# Fitting a helical minibinder to a multidrug transporter

A protein surface that mixes charged side chains, exposed backbone and nonpolar patches poses a problem of compensation. Covering the nonpolar patches is favorable, but each polar group stripped of its water needs a new partner. Here the surface belongs to a multidrug transporter, possibly a single domain of it, and the binder is a 90-residue protein with two helices. All structures and outcomes in this account are computed, and none comes from measurement.

Target sequence: MSETGRTHTSSLAVLGALLYITARNLDSTGAQGIPASADPAKLSPSDRETLAEVESALTVQLEGSGTSVTSTLAEVAAAVAYVRGRAEVPSLTASRYDKLRKIVLESLGVTSAQGATIWPPTSQTAVQRFGSWNEALKAAGLATNKIGRAKGQLRFDSAAYDKAIAEFLADCESRGTAATYKAYTEYAAEHKGEVPSAAAVRKFYGSWNSALAAVG

Starting binder: GLSPEELREQIAFFRQELAQTQQRYRFNARIAAALQPVREEARRAGGSRRAREDRRELDELYRAMMAKLAELEEEMRSFRKDIAEDEARL

Predicted starting complex, target first:
Amino acid sequence: MSETGRTHTSSLAVLGALLYITARNLDSTGAQGIPASADPAKLSPSDRETLAEVESALTVQLEGSGTSVTSTLAEVAAAVAYVRGRAEVPSLTASRYDKLRKIVLESLGVTSAQGATIWPPTSQTAVQRFGSWNEALKAAGLATNKIGRAKGQLRFDSAAYDKAIAEFLADCESRGTAATYKAYTEYAAEHKGEVPSAAAVRKFYGSWNSALAAVG
Amino acid sequence: GLSPEELREQIAFFRQELAQTQQRYRFNARIAAALQPVREEARRAGGSRRAREDRRELDELYRAMMAKLAELEEEMRSFRKDIAEDEARL
Repeated sequence: MSETGRTHTSSLAVLGALLYITARNLDSTGAQGIPASADPAKLSPSDRETLAEVESALTVQLEGSGTSVTSTLAEVAAAVAYVRGRAEVPSLTASRYDKLRKIVLESLGVTSAQGATIWPPTSQTAVQRFGSWNEALKAAGLATNKIGRAKGQLRFDSAAYDKAIAEFLADCESRGTAATYKAYTEYAAEHKGEVPSAAAVRKFYGSWNSALAAVG
Repeated sequence: GLSPEELREQIAFFRQELAQTQQRYRFNARIAAALQPVREEARRAGGSRRAREDRRELDELYRAMMAKLAELEEEMRSFRKDIAEDEARL
């Protein structure tokens, strides 16, 4: 039986919070960064329904605050698309979720206890709504173990990325030129269709320096 | 070298990359700043093993985020330099 007077966050908005905070966790660990905007191809109709419910929760919680609902929602959409685009389905412990939740609430400028419980909700709210932490993860399409596997639709597999960088480095060595991102941009233009674009390389490794470190 | 048209295309590409990197920097900087009050709250917690582990985890997260911000700053400097060099050739 629900407690009288408590703010009710819809089940879809709870799932949106799980996805957003999972994305934040991946971003903080040095994995590929969350893009500035959502990739529309990564958002299913179900994800769009989730975002609509997140918007409803944010509208209530951020009323009268200086924090933009539109801007925050755009960040959530980018995070959801980012998670959906992962080759391996990510996971998140309830403990880690609650730590990141506190950080997210602080970043949203939410200081009220009632506002703090609307969105993102506590892990306990997710457990109560879905029966267990693992069931909440499953409902969000996240792994219930440390590592899950999703069928990625990569245009270039990871071996192709590594090969492209290695060949570029060999080309730079033979020419006596520095292996810079600008040089790779020109290299990729000369090998259009055969190697990943410079932008794709940054997205895949997280940065140019990470690409060099991964292959070196 | 590049033709003037190719230089303009390269400048436009680097400007787009710079803008995206600036957005990532601002977002991550906001989150890193929000992490500090959470870390301060954790420092006031007791001396239990769990409390110490939580503080260590938050400190590790902060260090990882600061390293990411430094990397983004370097990328922005590199893009600005590349843009300026290409503009000088026009």

Each round makes substitutions in the working design, the best variant up to that point.

## Round 1: V38R

Should V38R be made, recognition of the target is predicted to deteriorate. A compact nonpolar side chain in the binder's first helix becomes long and positively charged. Neither version can be placed reliably on the target, so no contact explains the loss. V38 stays.

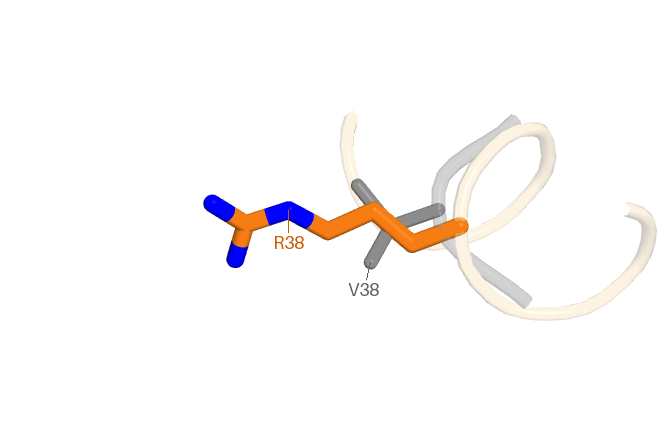
V38R, with the old binder laid onto the new pose and no target residue near enough to draw; close-ups show old side chains in gray, new ones in orange and target residues in blue. Throughout, dashed lines are the polar contacts of just the one model drawn; the text counts only contacts that most of the models share.

## Round 2: R24M

The predicted binding verdict on R24M is steady. Methionine removes a positive charge from the first helix while keeping a flexible chain. The binding geometry remains uncertain, and the substitution is not adopted.

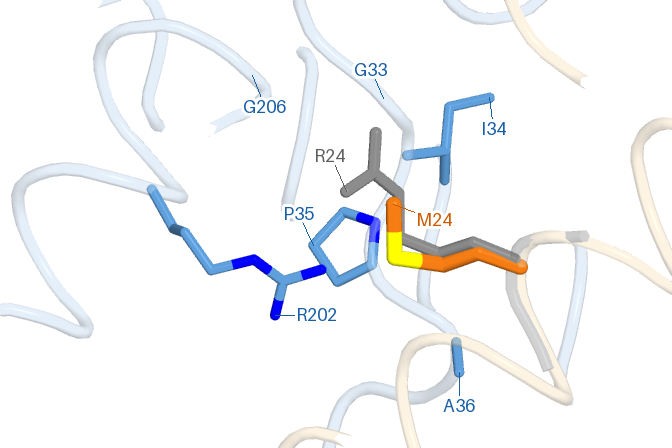
R24M, with target residues G33 to A36, R202 and G206.

## Round 3: N28E and K68Y

The N28E and K68Y variant, set against the working design, is a weaker predicted binder. The first helix gains an acid, and the second trades a positive charge for an aromatic ring. With no dependable model of either complex, the cause is unknown. Both substitutions are dropped.

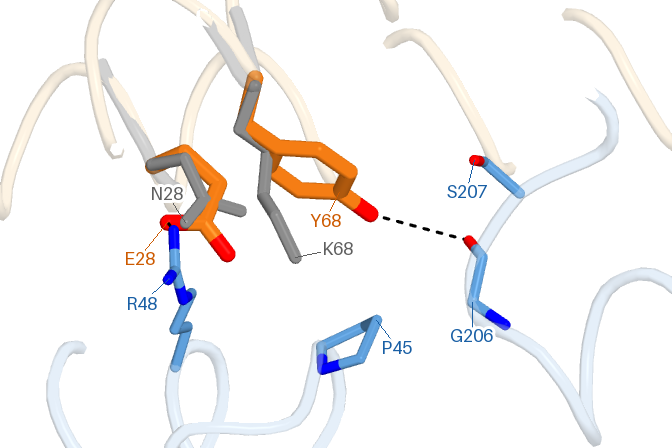
N28E and K68Y, with the old binder laid onto the new pose, and target P45, R48, G206 and S207.

## Round 4: E17D and D54H

Together, E17D and D54H are predicted to disfavor binding. One shortens an acid in the first helix, and the other replaces an acid in the second. The binder's placement is too uncertain to implicate either, and neither is kept.

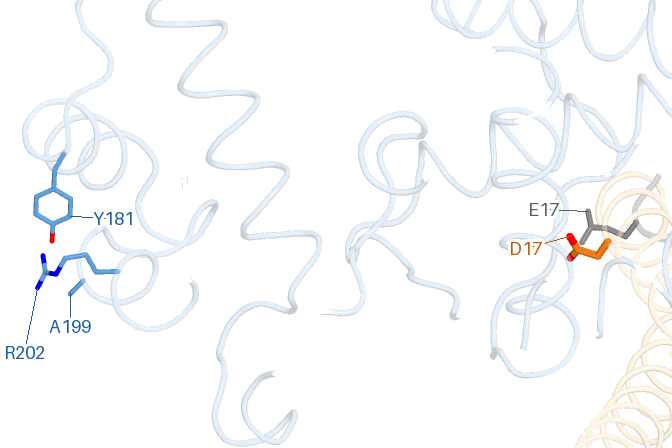
E17D, with target Y181, A199 and R202.

## Round 5: I31T and E57V

Should I31T and E57V be made, recognition is expected to deteriorate. Threonine in the first helix and valine in the second both branch close to the backbone, which helices tend to disfavor, but no reliable contacts clarify the result. The pair is set aside.

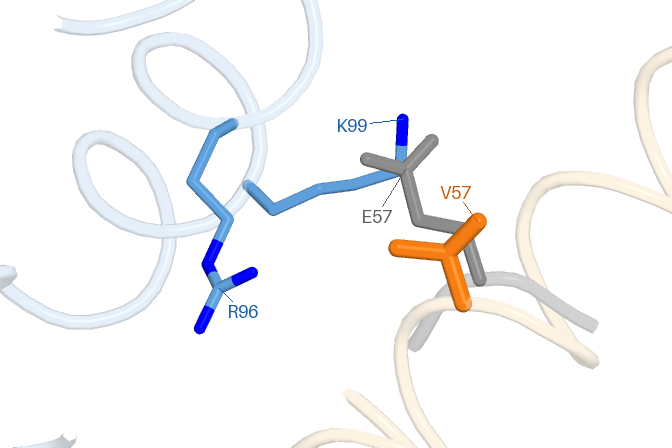
E57V, with target R96 and K99.

## Round 6: N28F

For N28F, the verdict is worsened predicted binding. A small amide in the first helix becomes a bulky nonpolar ring, again with no trustworthy geometry to interpret. The starting sequence remains the working design.

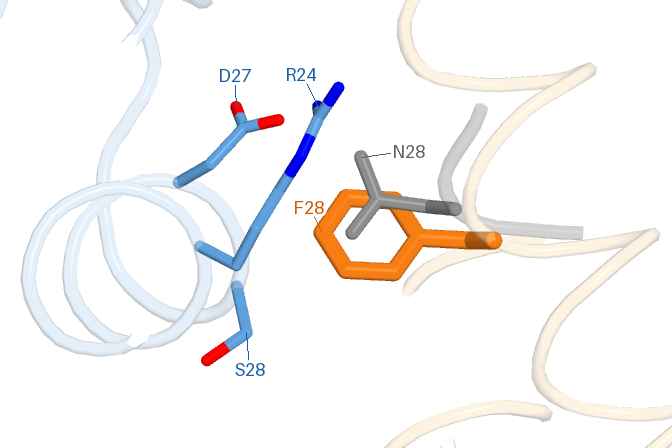
N28F, with target R24, D27 and S28.

## Round 7: F27N

The F27N variant, set against the working design, is a far stronger predicted binder. The complex now has a well-defined arrangement, with N27 of the first helix resting against target E75. A small polar amide plausibly suits this charged neighborhood, where a phenyl ring could crowd the acid or shield it from water. That is an inference, since the old ring's contacts are unknown. F27N is carried forward.

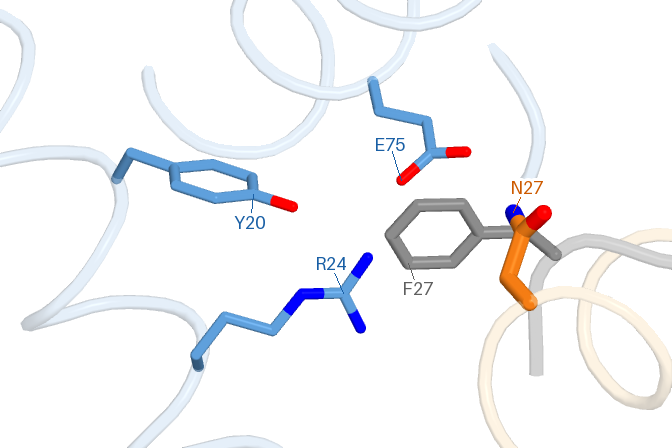
F27N, with target Y20, R24 and E75.

## Round 8: R24Y

R24Y, within the binder's first helix, strongly disfavors predicted binding. Arginine lies against P35 and A36 in a target loop, whereas tyrosine lies along Q32 to P35, and the binder shifts. Binder L2 and Q10 leave target T180, and Q10 exchanges its hydrogen bond to the target Y181 backbone for one to E186. Binder F13 and F14 gain contacts with target T185 and K182, respectively.

The rigid ring appears to be accommodated at the expense of a better alignment along the helix. The binder keeps R24.

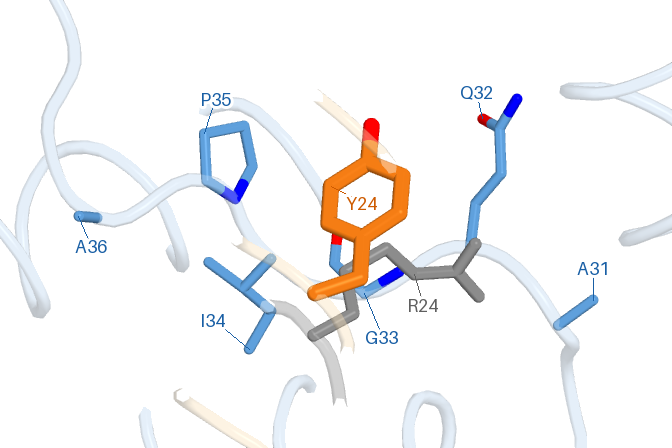
R24Y, with target residues A31 to A36.

## Round 9: V38R in the F27N background

Should V38R be made now, predicted recognition deteriorates sharply. Binder V38 sits against target K102 and I103, and with arginine the complex loses its defined arrangement. Valine probably suits the isoleucine and the hydrocarbon stem of the lysine, while arginine brings excess bulk and a like charge. The direction agrees with round 1, and V38 stays.

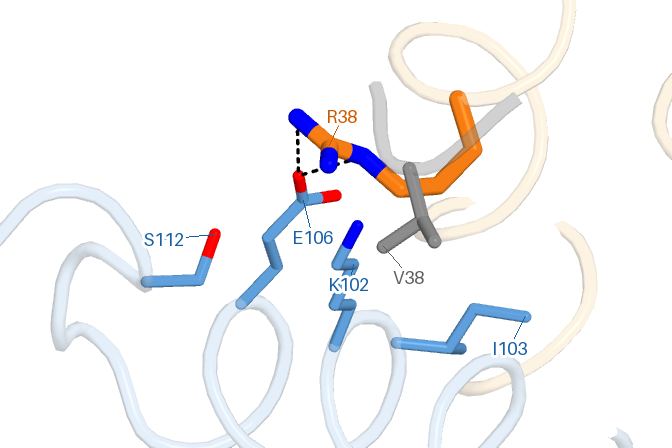
V38R, with target K102, I103, E106 and S112.

## Round 10: L58K

The computed binding verdict on L58K is much worse. Leucine in the second helix leans on target K99, but lysine finds no lasting partner. Binder D54 also loses contact with K99, and binder E57 loses its packing and salt bridge with target R96. Repulsion from this basic patch is a likely reason that the damage spreads to neighboring residues. L58 is retained.

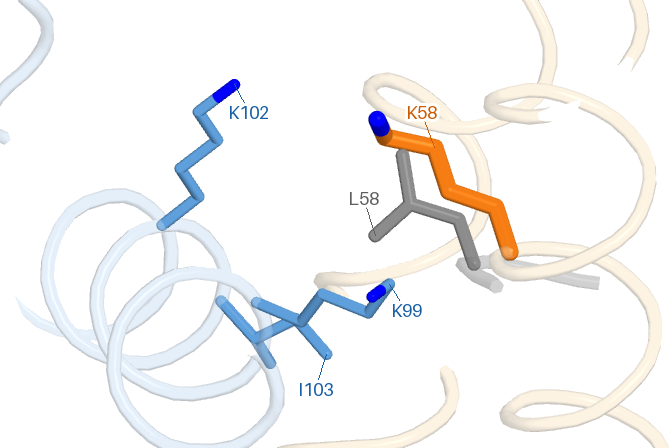
L58K, with target K99, K102 and I103.

## Round 11: E75F

The E75F variant is predicted to bind about as well as the working design. Binder E75, in the second helix, only grazes target R202, while phenylalanine covers A199, R202 and K203. Binder S78 and D82 also engage R202, through a backbone hydrogen bond and a salt bridge respectively, and binder K81 leaves target S207. The added contacts bring no clear advantage, so the glutamate stays.

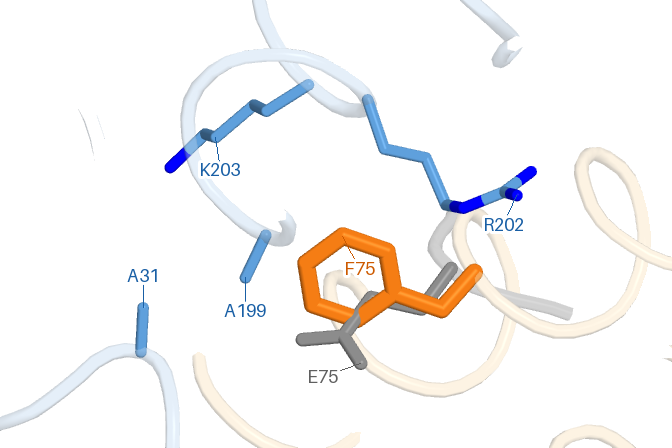
Binder E75F, with target A31, A199, R202 and K203.

## Round 12: A34G and K68D

A34G and K68D, both within the binding region, are predicted to disfavor binding strongly. Binder A34 nestles against target E106 and S107, while binder K68 donates hydrogen bonds to the backbone of target G30 and A31. Neither replacement holds a steady contact, and the binder sits differently.

Glycine removes a methyl group and may loosen the first helix, and an aspartate side chain cannot replace lysine as a donor to backbone carbonyls. Either or both could be responsible, and neither is adopted.

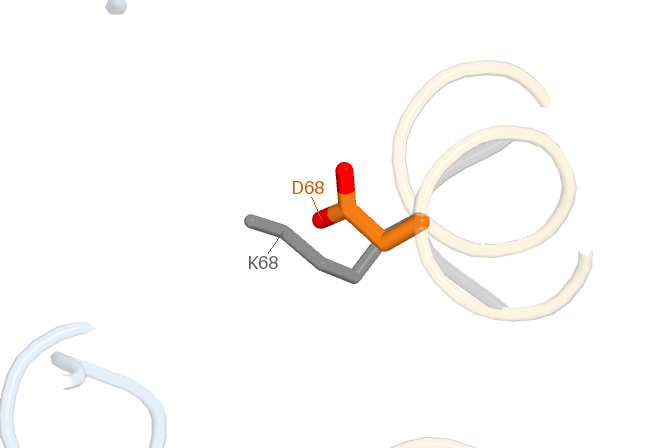
K68D, with the old binder laid onto the new pose and no target residue near enough to draw.

## Round 13: F14M and S78H

Should F14M and S78H be made, recognition is expected to continue essentially unaltered. In the first helix, methionine meets target Y181 and W208 as phenylalanine does. In the second, histidine preserves serine's hydrogen bond to the target G206 backbone and adds packing there. Binder E85 gains a hydrogen bond to target N209. Each replacement seems to fill its predecessor's role, and the working design is unchanged.

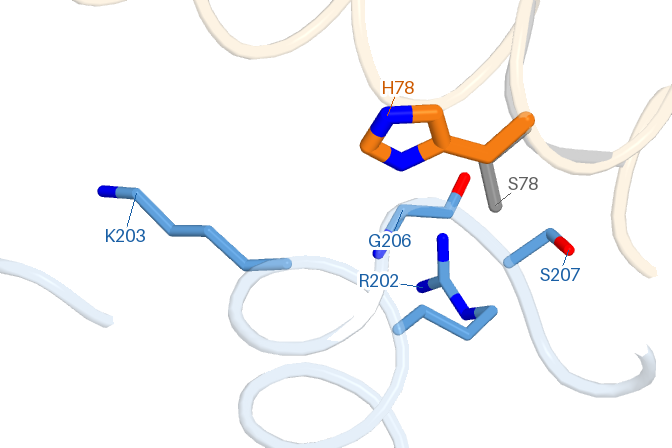
S78H, with target R202, K203, G206 and S207.

## Round 14: L35A and L61I

For L35A with L61I, the verdict is improved predicted binding. Alanine in the first helix keeps leucine's contact with target I103. Isoleucine in the second keeps the contact with target R96 and also reaches L100. Binder M65 now meets I103, while binder K68 gains contact with target S28 and gives up its hydrogen bond to A31.

The smaller and reshaped side chains may let the helices settle more snugly, although their separate contributions are unknown. Both are carried forward.

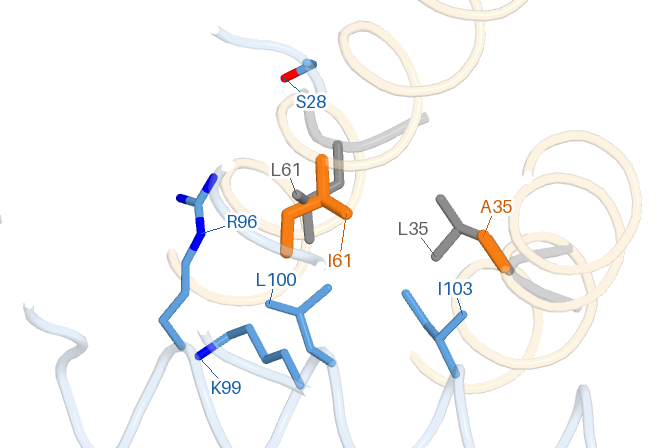
L35A and L61I, with target S28, R96, K99, L100 and I103.

## Round 15: F14L and A34G

F14L and A34G, both in the first helix, strongly disfavor predicted binding. Binder F14 rests on target Y181 and W208, and binder A34 on target I103, E106 and S107, but the variant cannot be placed with confidence. Suspicion falls on A34G because it also features in round 12, yet it is never tested alone, and branched leucine may fit the aromatic pair less well than phenylalanine or methionine. Both substitutions are dropped.

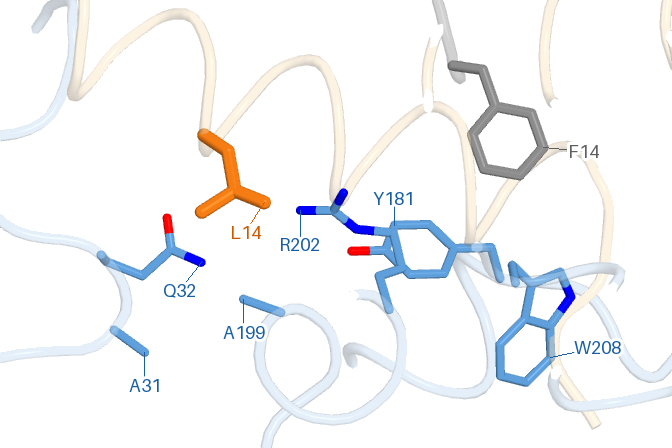
F14L, with the variant laid onto the earlier design's pose, and target A31, Q32, Y181, A199, R202 and W208.

## What this target wants from a binder

The best design overall carries F27N, L35A and L61I. It has a confidently modelled interface and far better predicted binding than the start.

Final binder: GLSPEELREQIAFFRQELAQTQQRYRNNARIAAAAQPVREEARRAGGSRRAREDRRELDEIYRAMMAKLAELEEEMRSFRKDIAEDEARL

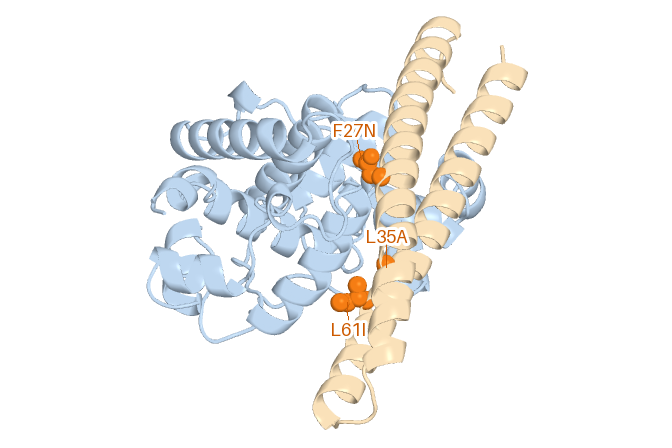
The final complex, with the target pale blue, the binder pale orange and the side chains that differ from the start as orange spheres.

The predictions most clearly favor a small polar side chain, asparagine rather than phenylalanine, at binder position 27 beside target E75. Along the target helix from R96 to S107, they favor nonpolar packing from binder A34, A35, V38, L58, I61 and M65. Binder D54, E57 and E60 border this patch with salt bridges to target R96 or K99.

Near the target's S28 to A36 loop, the model favors long hydrogen-bond donors, with binder R24 and K68 reaching the backbone. Target Y181 and W208 take a sizeable nonpolar partner at binder position 14, where methionine appears tolerable alongside S78H. Binder F13 and F79 add aromatic packing on Y181, and binder S78, D82 and D86 supply nearby hydrogen bonds, though none of these is tested alone.

The predictions argue against positive charge at binder positions 38 and 58, tyrosine at 24, and phenylalanine at 27 or 28. Glycine at 34 and aspartate at 68 are also suspect, on the weaker evidence of paired substitutions. Overall, they favor side chains matched in size and charge to their neighbors over those that merely add contact.